The target is an RNA polymerase alpha subunit C-terminal domain-containing protein from Sphaerochaeta associata, possibly just one domain of it: MKNSKMEQTCERGHTYEKSTDCPVCPICERMKTEGPFRAILSSPASNALESAGINNLQELANHTESEILKLHGMGPASIPKLRIALSNAGLRFRNS

The starting binder is a nanobody of 123 residues: QVKLEESGGGSVQAGGSLRLSCAASGHISSIRVMGWFRQVPGKEREGVARILAVFGLAWYADSVRDRFTISQDNAKNTVYLQMNSLKLEDTAIYYCTLSNILIPPGDESYHVWGQGTQVTVSS

This is the structural model for those sequences.
Amino acid sequence: MKNSKMEQTCERGHTYEKSTDCPVCPICERMKTEGPFRAILSSPASNALESAGINNLQELANHTESEILKLHGMGPASIPKLRIALSNAGLRFRNS
Amino acid sequence: QVKLEESGGGSVQAGGSLRLSCAASGHISSIRVMGWFRQVPGKEREGVARILAVFGLAWYADSVRDRFTISQDNAKNTVYLQMNSLKLEDTAIYYCTLSNILIPPGDESYHVWGQGTQVTVSS
């Protein structure tokens, strides 16, 4: 197998592309320094949630979609992604 | 391109415990959802538990809440289902499932299904 452009799997099982041997998995490094919303949202949208003190899905579920859309940096394209993440956890945005 | 290797099933008396394991290999995304469905022959599959890898947050069906615990070892792309206080009603084939993307939950939404592991609970 050629290692320069093939998929690699790190010790933690994350799969990523690299051009050469890489001792550091970029997914693991991002997880160490970033919150979970950055895995599914843009930086402005992730910053909006973090600035509002919303750092997990349980906290997000305490808000309505309208409240989240009003946050500075939050665009409507983020809402379907958040809705799907909540539903996978058995949660949903607050009604009204 | 994703493979699931299941283990840990078997027979146990009611009130006993079992631990299922499911290891994923191949192309595995950080936003994957992994978990278990179960099926009694002749009935529809039902969701048992799932975990959102990046959030570390679990969901449980009402019938197993407080008795089953799902956990993950992200270094091995493995999830575990600890099944305590097992009941006769828990007898089923348990299927490990994986989706590499966030999708609405449900049987037909998952990309990959394991071969199934028999769990039999006797009185």

The site of interest is mostly helical. One part comprises target residues Pro36, Phe37, Ala39 and Ile40; a second, Leu57 and Gln58, with Asn56 in the adjoining loop; and a third, Lys81, Ile84, Ala85, Ser87, Asn88 and Ala89, followed by a loop at Gly90. Residues are numbered sequentially along each chain, not by an antibody scheme. No binding was measured, so every structure and outcome here is a computed prediction. Each step makes a mutation in the current lead, which at first is the starting nanobody.

We begin with Val33Tyr in the binder's CDR1. The starting design cannot be placed on the target with confidence, so the valine has no contacts that can be assigned. Predicted binding with Val33Tyr worsens. The variant has no reliable placement either, which leaves no structural explanation for why the larger, aromatic side chain fares less well. The starting design remains the current lead.

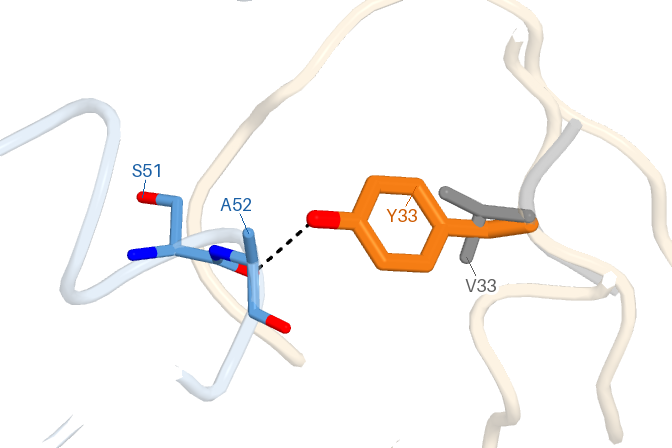
Val33Tyr near target Ser51 and Ala52, with the earlier binder laid onto the variant's pose; in the close-ups the old side chain is gray, the new one orange and target residues blue. In every panel, a dashed line is a polar contact in that particular model; the text goes by what most predictions agree on, which may be fewer bonds.

The next mutation is Leu52Ile in CDR2, where the leucine's contacts are likewise unknown. It would seem from the model that Leu52Ile leaves affinity for the target higher. The binder now takes up a definite position, with Ile52 resting against target Asn88. Leucine and isoleucine have the same atoms, but isoleucine branches closer to the backbone, which restricts its motion and suits extended strands. It may therefore steady CDR2 or simply fit the surface better. This variant becomes the current lead.

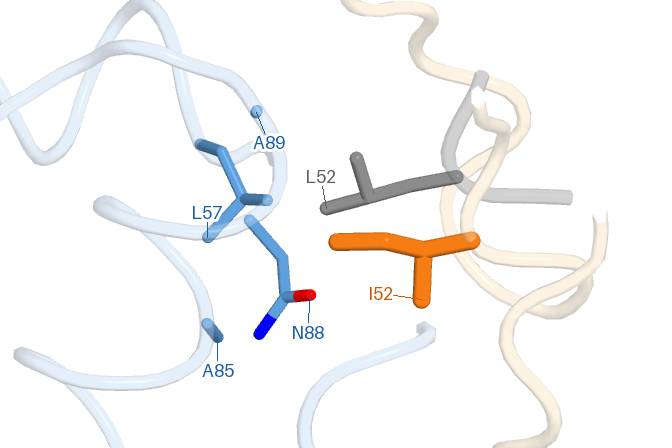
Leu52Ile beside target Leu57, Ala85, Asn88 and Ala89.

Ile31Lys changes a CDR1 residue that lies against target Ala39 and Ile40. Taken alone, the Ile31Lys variant is expected to bind far less tightly than the current lead. The model no longer finds a dependable pose. Alanine and isoleucine side chains offer nothing to compensate a positive charge, so the likely cause is the exchange of a good hydrophobic contact for a group that prefers water. Ile31 is kept.

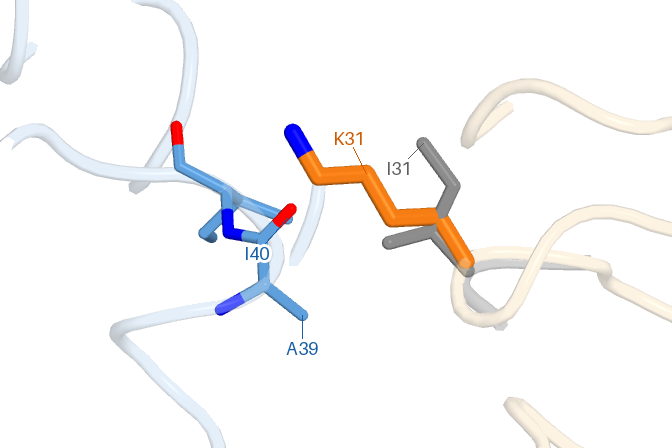
Ile31Lys laid onto the earlier pose, with target Ala39 and Ile40.

Val54Ile adds one carbon to a CDR2 side chain that touches target Pro36 and Ala39. When Val54Ile is put into the binder, predicted affinity holds about level. The pose shifts, and Ile54 keeps the contact with Pro36 but not the one with Ala39. The position apparently accommodates a slightly larger hydrophobic residue without profiting from it. The current lead retains valine.

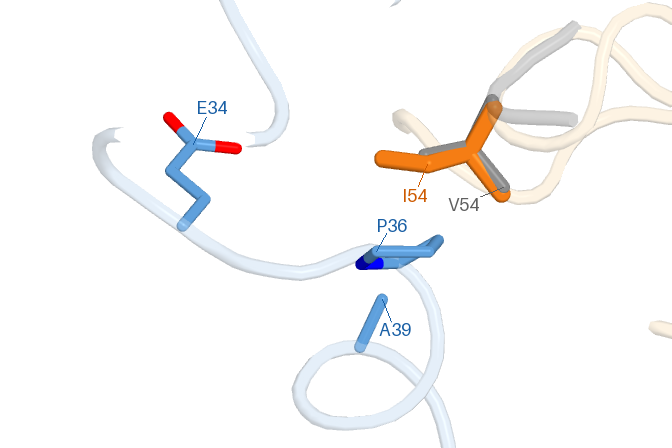
Val54Ile with target Glu34, Pro36 and Ala39, the earlier binder laid onto the variant's pose.

The neighboring mutation, Phe55Ile, replaces a CDR2 ring that nestles among target Pro36, Phe37, Ile40 and Leu57. The affinity prediction for Phe55Ile is a steep decline from the current lead. The variant cannot be docked with any certainty. Isoleucine is also hydrophobic, so that property alone seems insufficient: a broad, flat ring can probably span these four residues in a way that a short, branched chain cannot. The mutation is discarded.

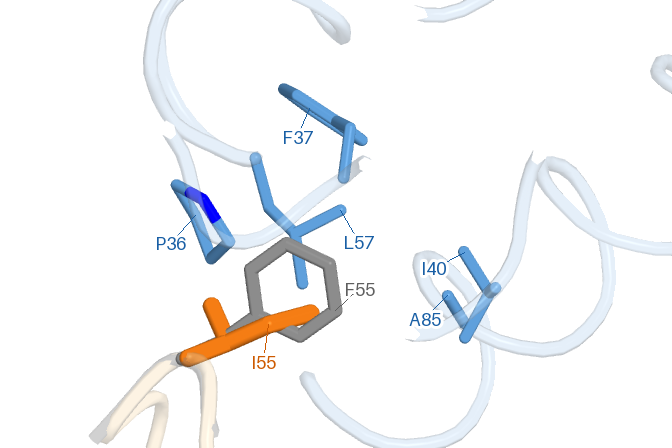
Phe55Ile laid onto the earlier pose, with target Pro36, Phe37, Ile40, Leu57 and Ala85.

Phe55Arg exchanges the same ring, in the same nonpolar cluster, for a long, charged side chain. The upshot for this variant is much worse predicted binding. Again no trustworthy pose emerges. Arginine has ample reach and a planar tip, but that tip needs water or hydrogen-bond acceptors, and the side chains around the ring presumably supply neither. Phenylalanine stays.

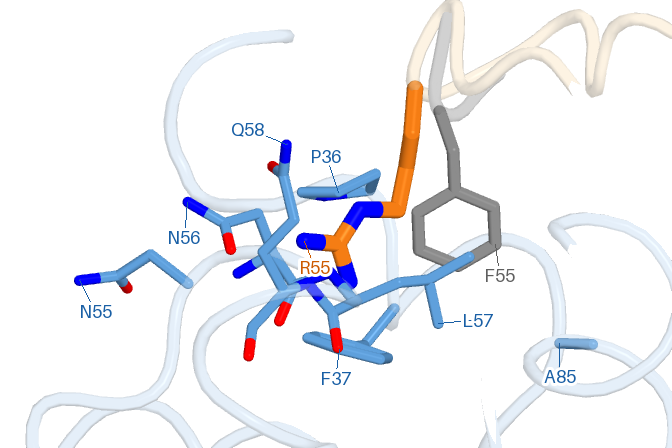
Phe55Arg laid onto the earlier pose, with target residues including Pro36, Phe37, Asn56, Leu57 and Gln58.

Further along CDR2, Trp59Leu alters a residue whose one steady partner is target Ala89. Modelled binding with Trp59Leu worsens sharply, and the binder's position becomes uncertain. A single contact with alanine hardly accounts for so large an effect. The indole ring may cover that end of the helix better than leucine can, or it may brace neighboring binder residues. The current lead is unchanged.

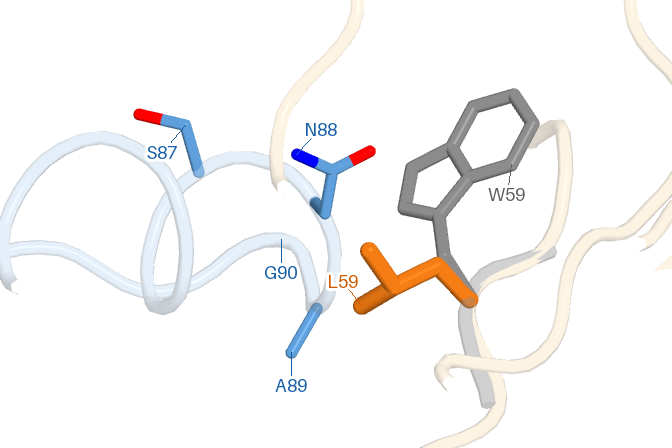
Trp59Leu laid onto the earlier pose, with target Ser87, Asn88, Ala89 and Gly90.

The following step moves to CDR3 with Ser99His. The serine makes no consistent contact with the target. The calculation suggests that Ser99His leaves affinity much higher. His99 forms a hydrogen bond to target Asn88, and contacts appear elsewhere too: binder Ile52 meets target Ala89, Phe55 meets Asn56, and Ile101 meets Ala85. Histidine is longer than serine and can donate or accept a hydrogen bond, so it plausibly bridges a gap that serine could not and helps seat both loops. The Leu52Ile/Ser99His variant becomes the current lead.

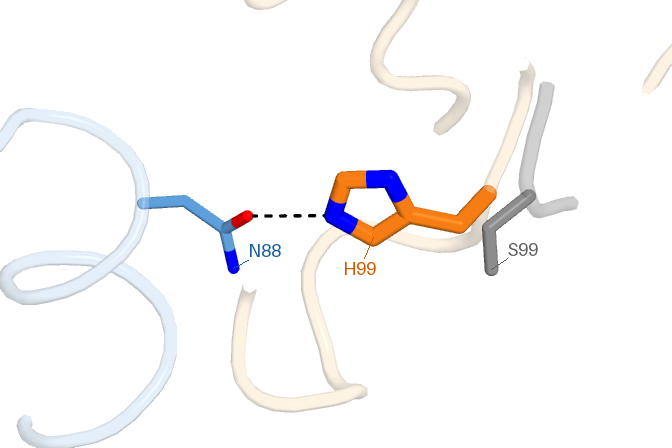
Ser99His with target Asn88.

Ile101Arg changes a CDR3 residue that leans on target Ala85 while its backbone hydrogen-bonds to target Asn88. On its own, Ile101Arg is predicted to bind far less tightly than the current lead. Arg101 has no lasting contact with the target, and the disturbance spreads. Binder His99 loses its hydrogen bond to Asn88, Phe55 parts from target Asn56, and Leu102 trades target Lys81 for Ala85. A long, charged side chain probably cannot occupy the space beside Ala85, and the loop moves as a result. Isoleucine is retained.

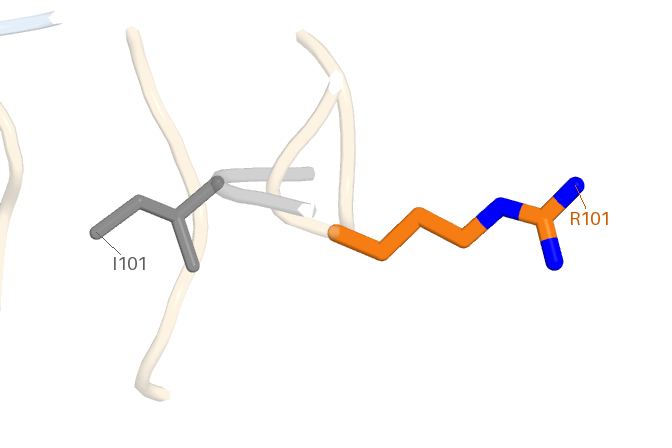
Ile101Arg, with the earlier binder laid onto the variant's pose and no target residue near enough to be drawn.

Next in CDR3, Leu102Glu replaces a side chain in contact with target Ile40 and Lys81. With Leu102Glu in the binder, computed affinity falls a long way, and no pose can be assigned with confidence. Glutamate might in principle pair with the lysine, but any such benefit is not apparent. Leucine probably uses the hydrocarbon stem of Lys81, together with Ile40, as a nonpolar surface on which a carboxylate would be costly to bury. Leu102 stays.

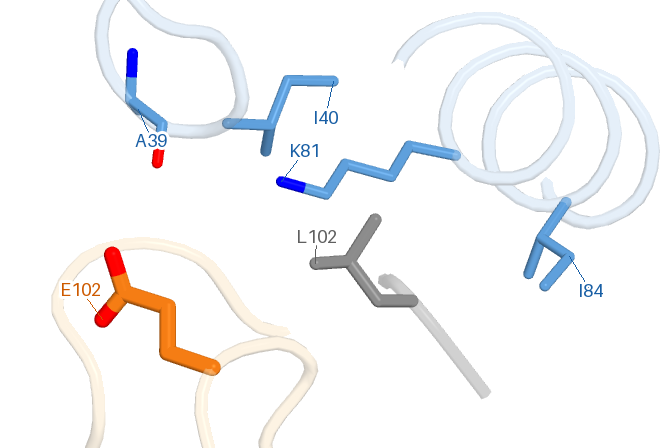
Leu102Glu laid onto the earlier pose, with target Ala39, Ile40, Lys81 and Ile84.

Ile103Val shortens a CDR3 residue that engages the target through a backbone hydrogen bond to Asn88. The affinity forecast for Ile103Val shows no real departure from the current lead. The pose shifts, yet Val103 makes the same hydrogen bond. Because the interaction belongs to the main chain, a similar branched residue can evidently support it. With nothing gained, the mutation is not carried forward.

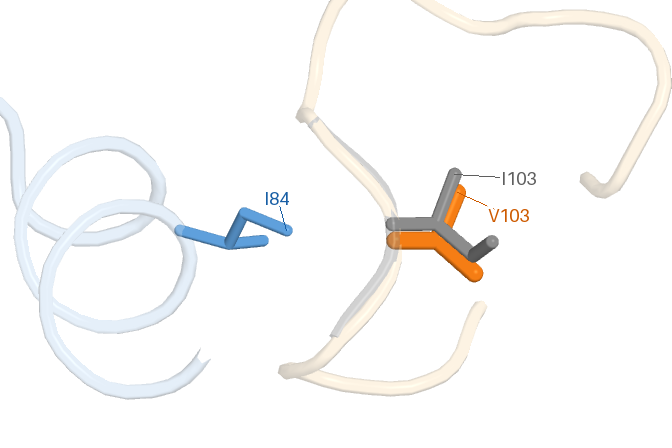
Ile103Val with target Ile84.

Phe55Leu returns to the CDR2 ring, which in the current lead touches target Pro36, Phe37, Ile40, Asn56 and Leu57. In short, this variant is predicted to bind much worse. Leu55 keeps Pro36 and Leu57, loses the other three partners, and picks up target Met31 and a backbone hydrogen bond to target His14. Binder Val33 and Ile101 come to rest on Asn88, while binder Val54 leaves Pro36 and binder Leu57 leaves target Leu57. The new contacts seem a poor exchange for a ring that fills the original cluster, and Phe55 is kept.

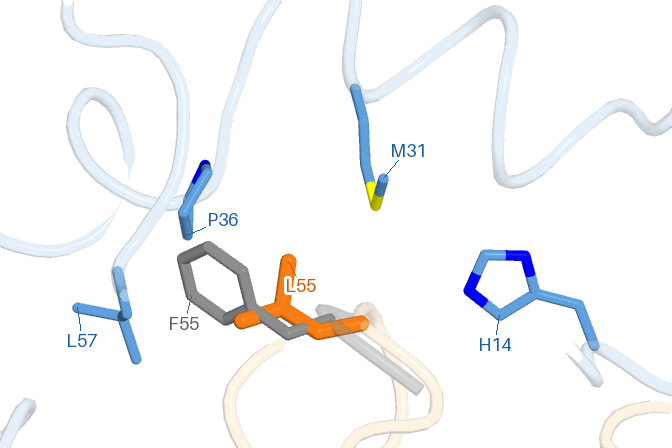
Phe55Leu with target His14, Met31, Pro36 and Leu57, the earlier binder laid onto the variant's pose.

Pro104Tyr substitutes a CDR3 proline that sits against target Ile84. Predicted binding with Pro104Tyr deteriorates greatly, and the complex has no well-defined arrangement. Proline restrains the backbone while presenting a compact nonpolar surface. Tyrosine removes the restraint and adds bulk, and either change could disturb the neighboring residues that bond to Asn88. The current lead stands.

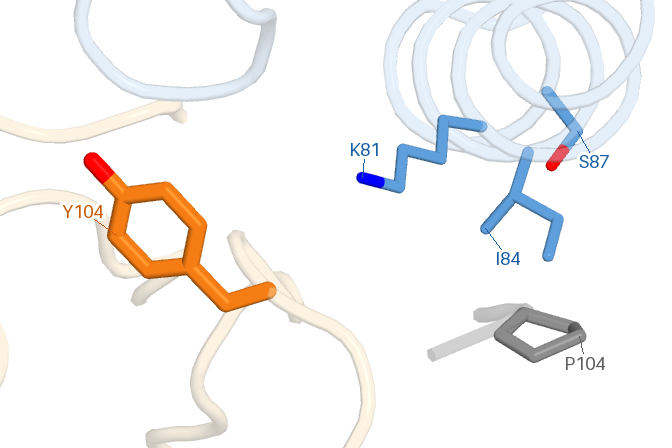
Pro104Tyr laid onto the earlier pose, with target Lys81, Ile84 and Ser87.

Pro105Thr alters the adjacent CDR3 proline, which lies on target Ser87 and Asn88. In the model, Pro105Thr appears to leave affinity far lower. Thr105 only grazes Asn88 and no longer contacts Ser87. Although both target residues are polar, offering them a hydroxyl group does not help. The proline's shape and its hold on the loop probably matter more, and it remains in place.

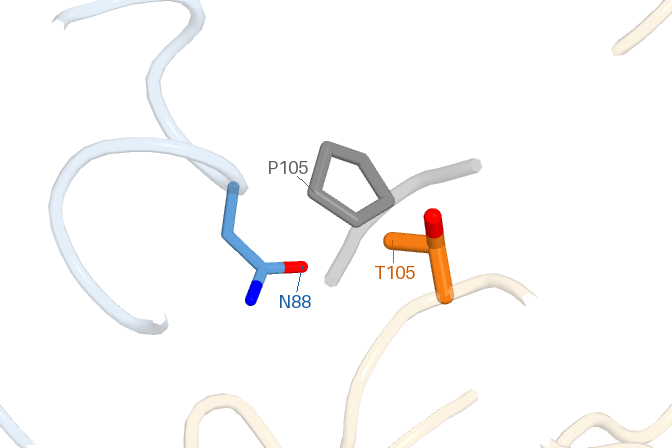
Pro105Thr with target Asn88, the earlier binder laid onto the variant's pose.

Ile101Phe revisits the CDR3 residue that touches target Ala85 and bonds through its backbone to Asn88. By itself, the Ile101Phe variant is expected to bind much less tightly than the current lead. Phe101 preserves both interactions and also packs against target Ile40 and Asn88, so the contacts do not explain the loss. Since arginine also fares badly here, one reasonable inference is that larger side chains strain the fit of the loop. Ile101 is kept.

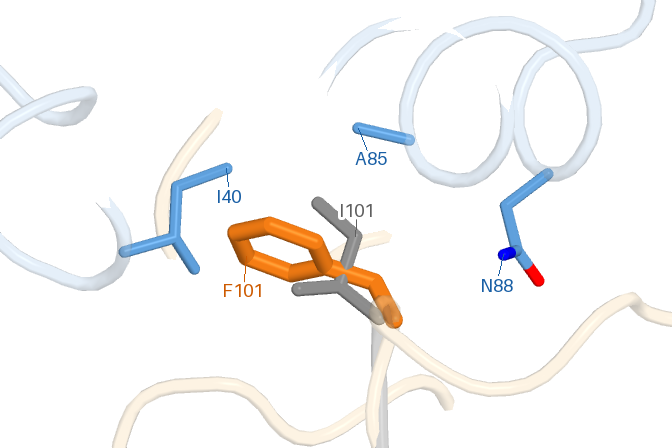
Ile101Phe with target Ile40, Ala85 and Asn88.

Phe55Val places a small, branched residue where the ring meets target Pro36, Phe37, Ile40, Asn56 and Leu57. When Phe55Val is introduced, predicted affinity falls. The pose shifts, Val55 reaches only target Gly35 and Pro36, and binder Val33 gains a contact with Asn88. The decline is milder than with isoleucine, leucine or arginine, so the penalty does not simply follow size. All four results nevertheless point to the aromatic ring as the best fit, and the mutation is set aside.

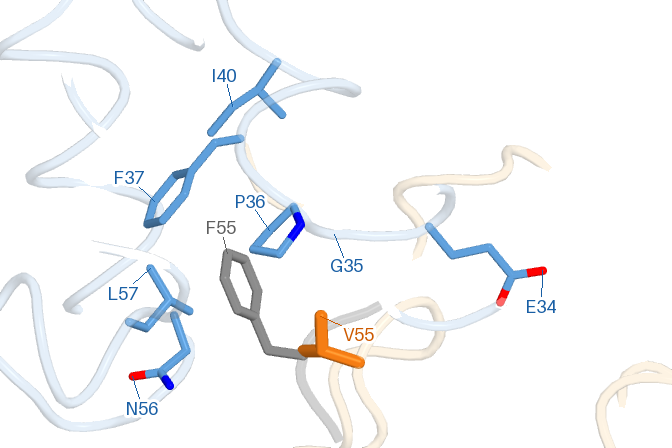
Phe55Val with target residues including Gly35, Pro36, Phe37, Ile40, Asn56 and Leu57.

The best design overall is Leu52Ile/Ser99His, which has a confidently modelled interface and far better predicted binding than the starting nanobody: QVKLEESGGGSVQAGGSLRLSCAASGHISSIRVMGWFRQVPGKEREGVARIIAVFGLAWYADSVRDRFTISQDNAKNTVYLQMNSLKLEDTAIYYCTLHNILIPPGDESYHVWGQGTQVTVSS

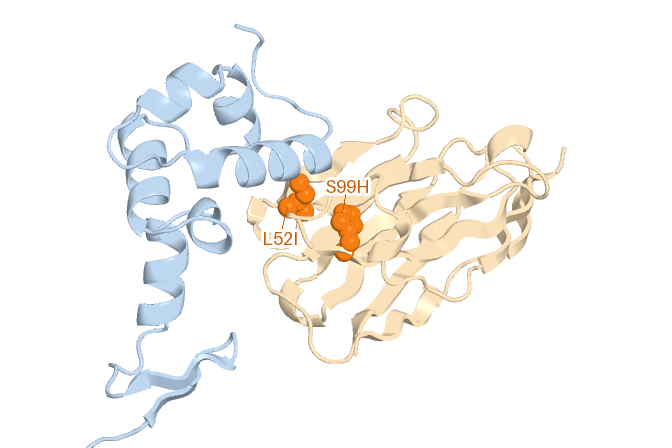
The whole final complex, with the target in pale blue, the binder in pale orange and the side chains of Ile52 and His99 as orange spheres.

For this target, the predictions favor a binder that combines hydrophobic packing with hydrogen bonds centered on target Asn88. That residue bonds to binder His99 and to the backbone at binder positions 101 and 103, while binder Ile52 and Pro105 rest against it. Binder Arg50, which was not varied, also touches it and bonds to the target backbone at Ser87 and Asn88. Position 99 does best with a polar side chain long enough to reach, and position 52 prefers isoleucine to leucine.

On the nonpolar surface, the predictions favor phenylalanine at binder position 55, across target Pro36, Phe37, Ile40 and Leu57, and tryptophan at 59, over target Ala89. They favor medium-sized aliphatic residues at binder positions 31, 101 and 102, facing target Ala39, Ile40, Lys81 and Ala85, and prolines at 104 and 105. Positions 54 and 103 accept either valine or isoleucine. The changes to avoid are charges at 31, 55, 101 or 102, loss of either aromatic ring or either proline, and extra bulk at 101, even when it adds contacts.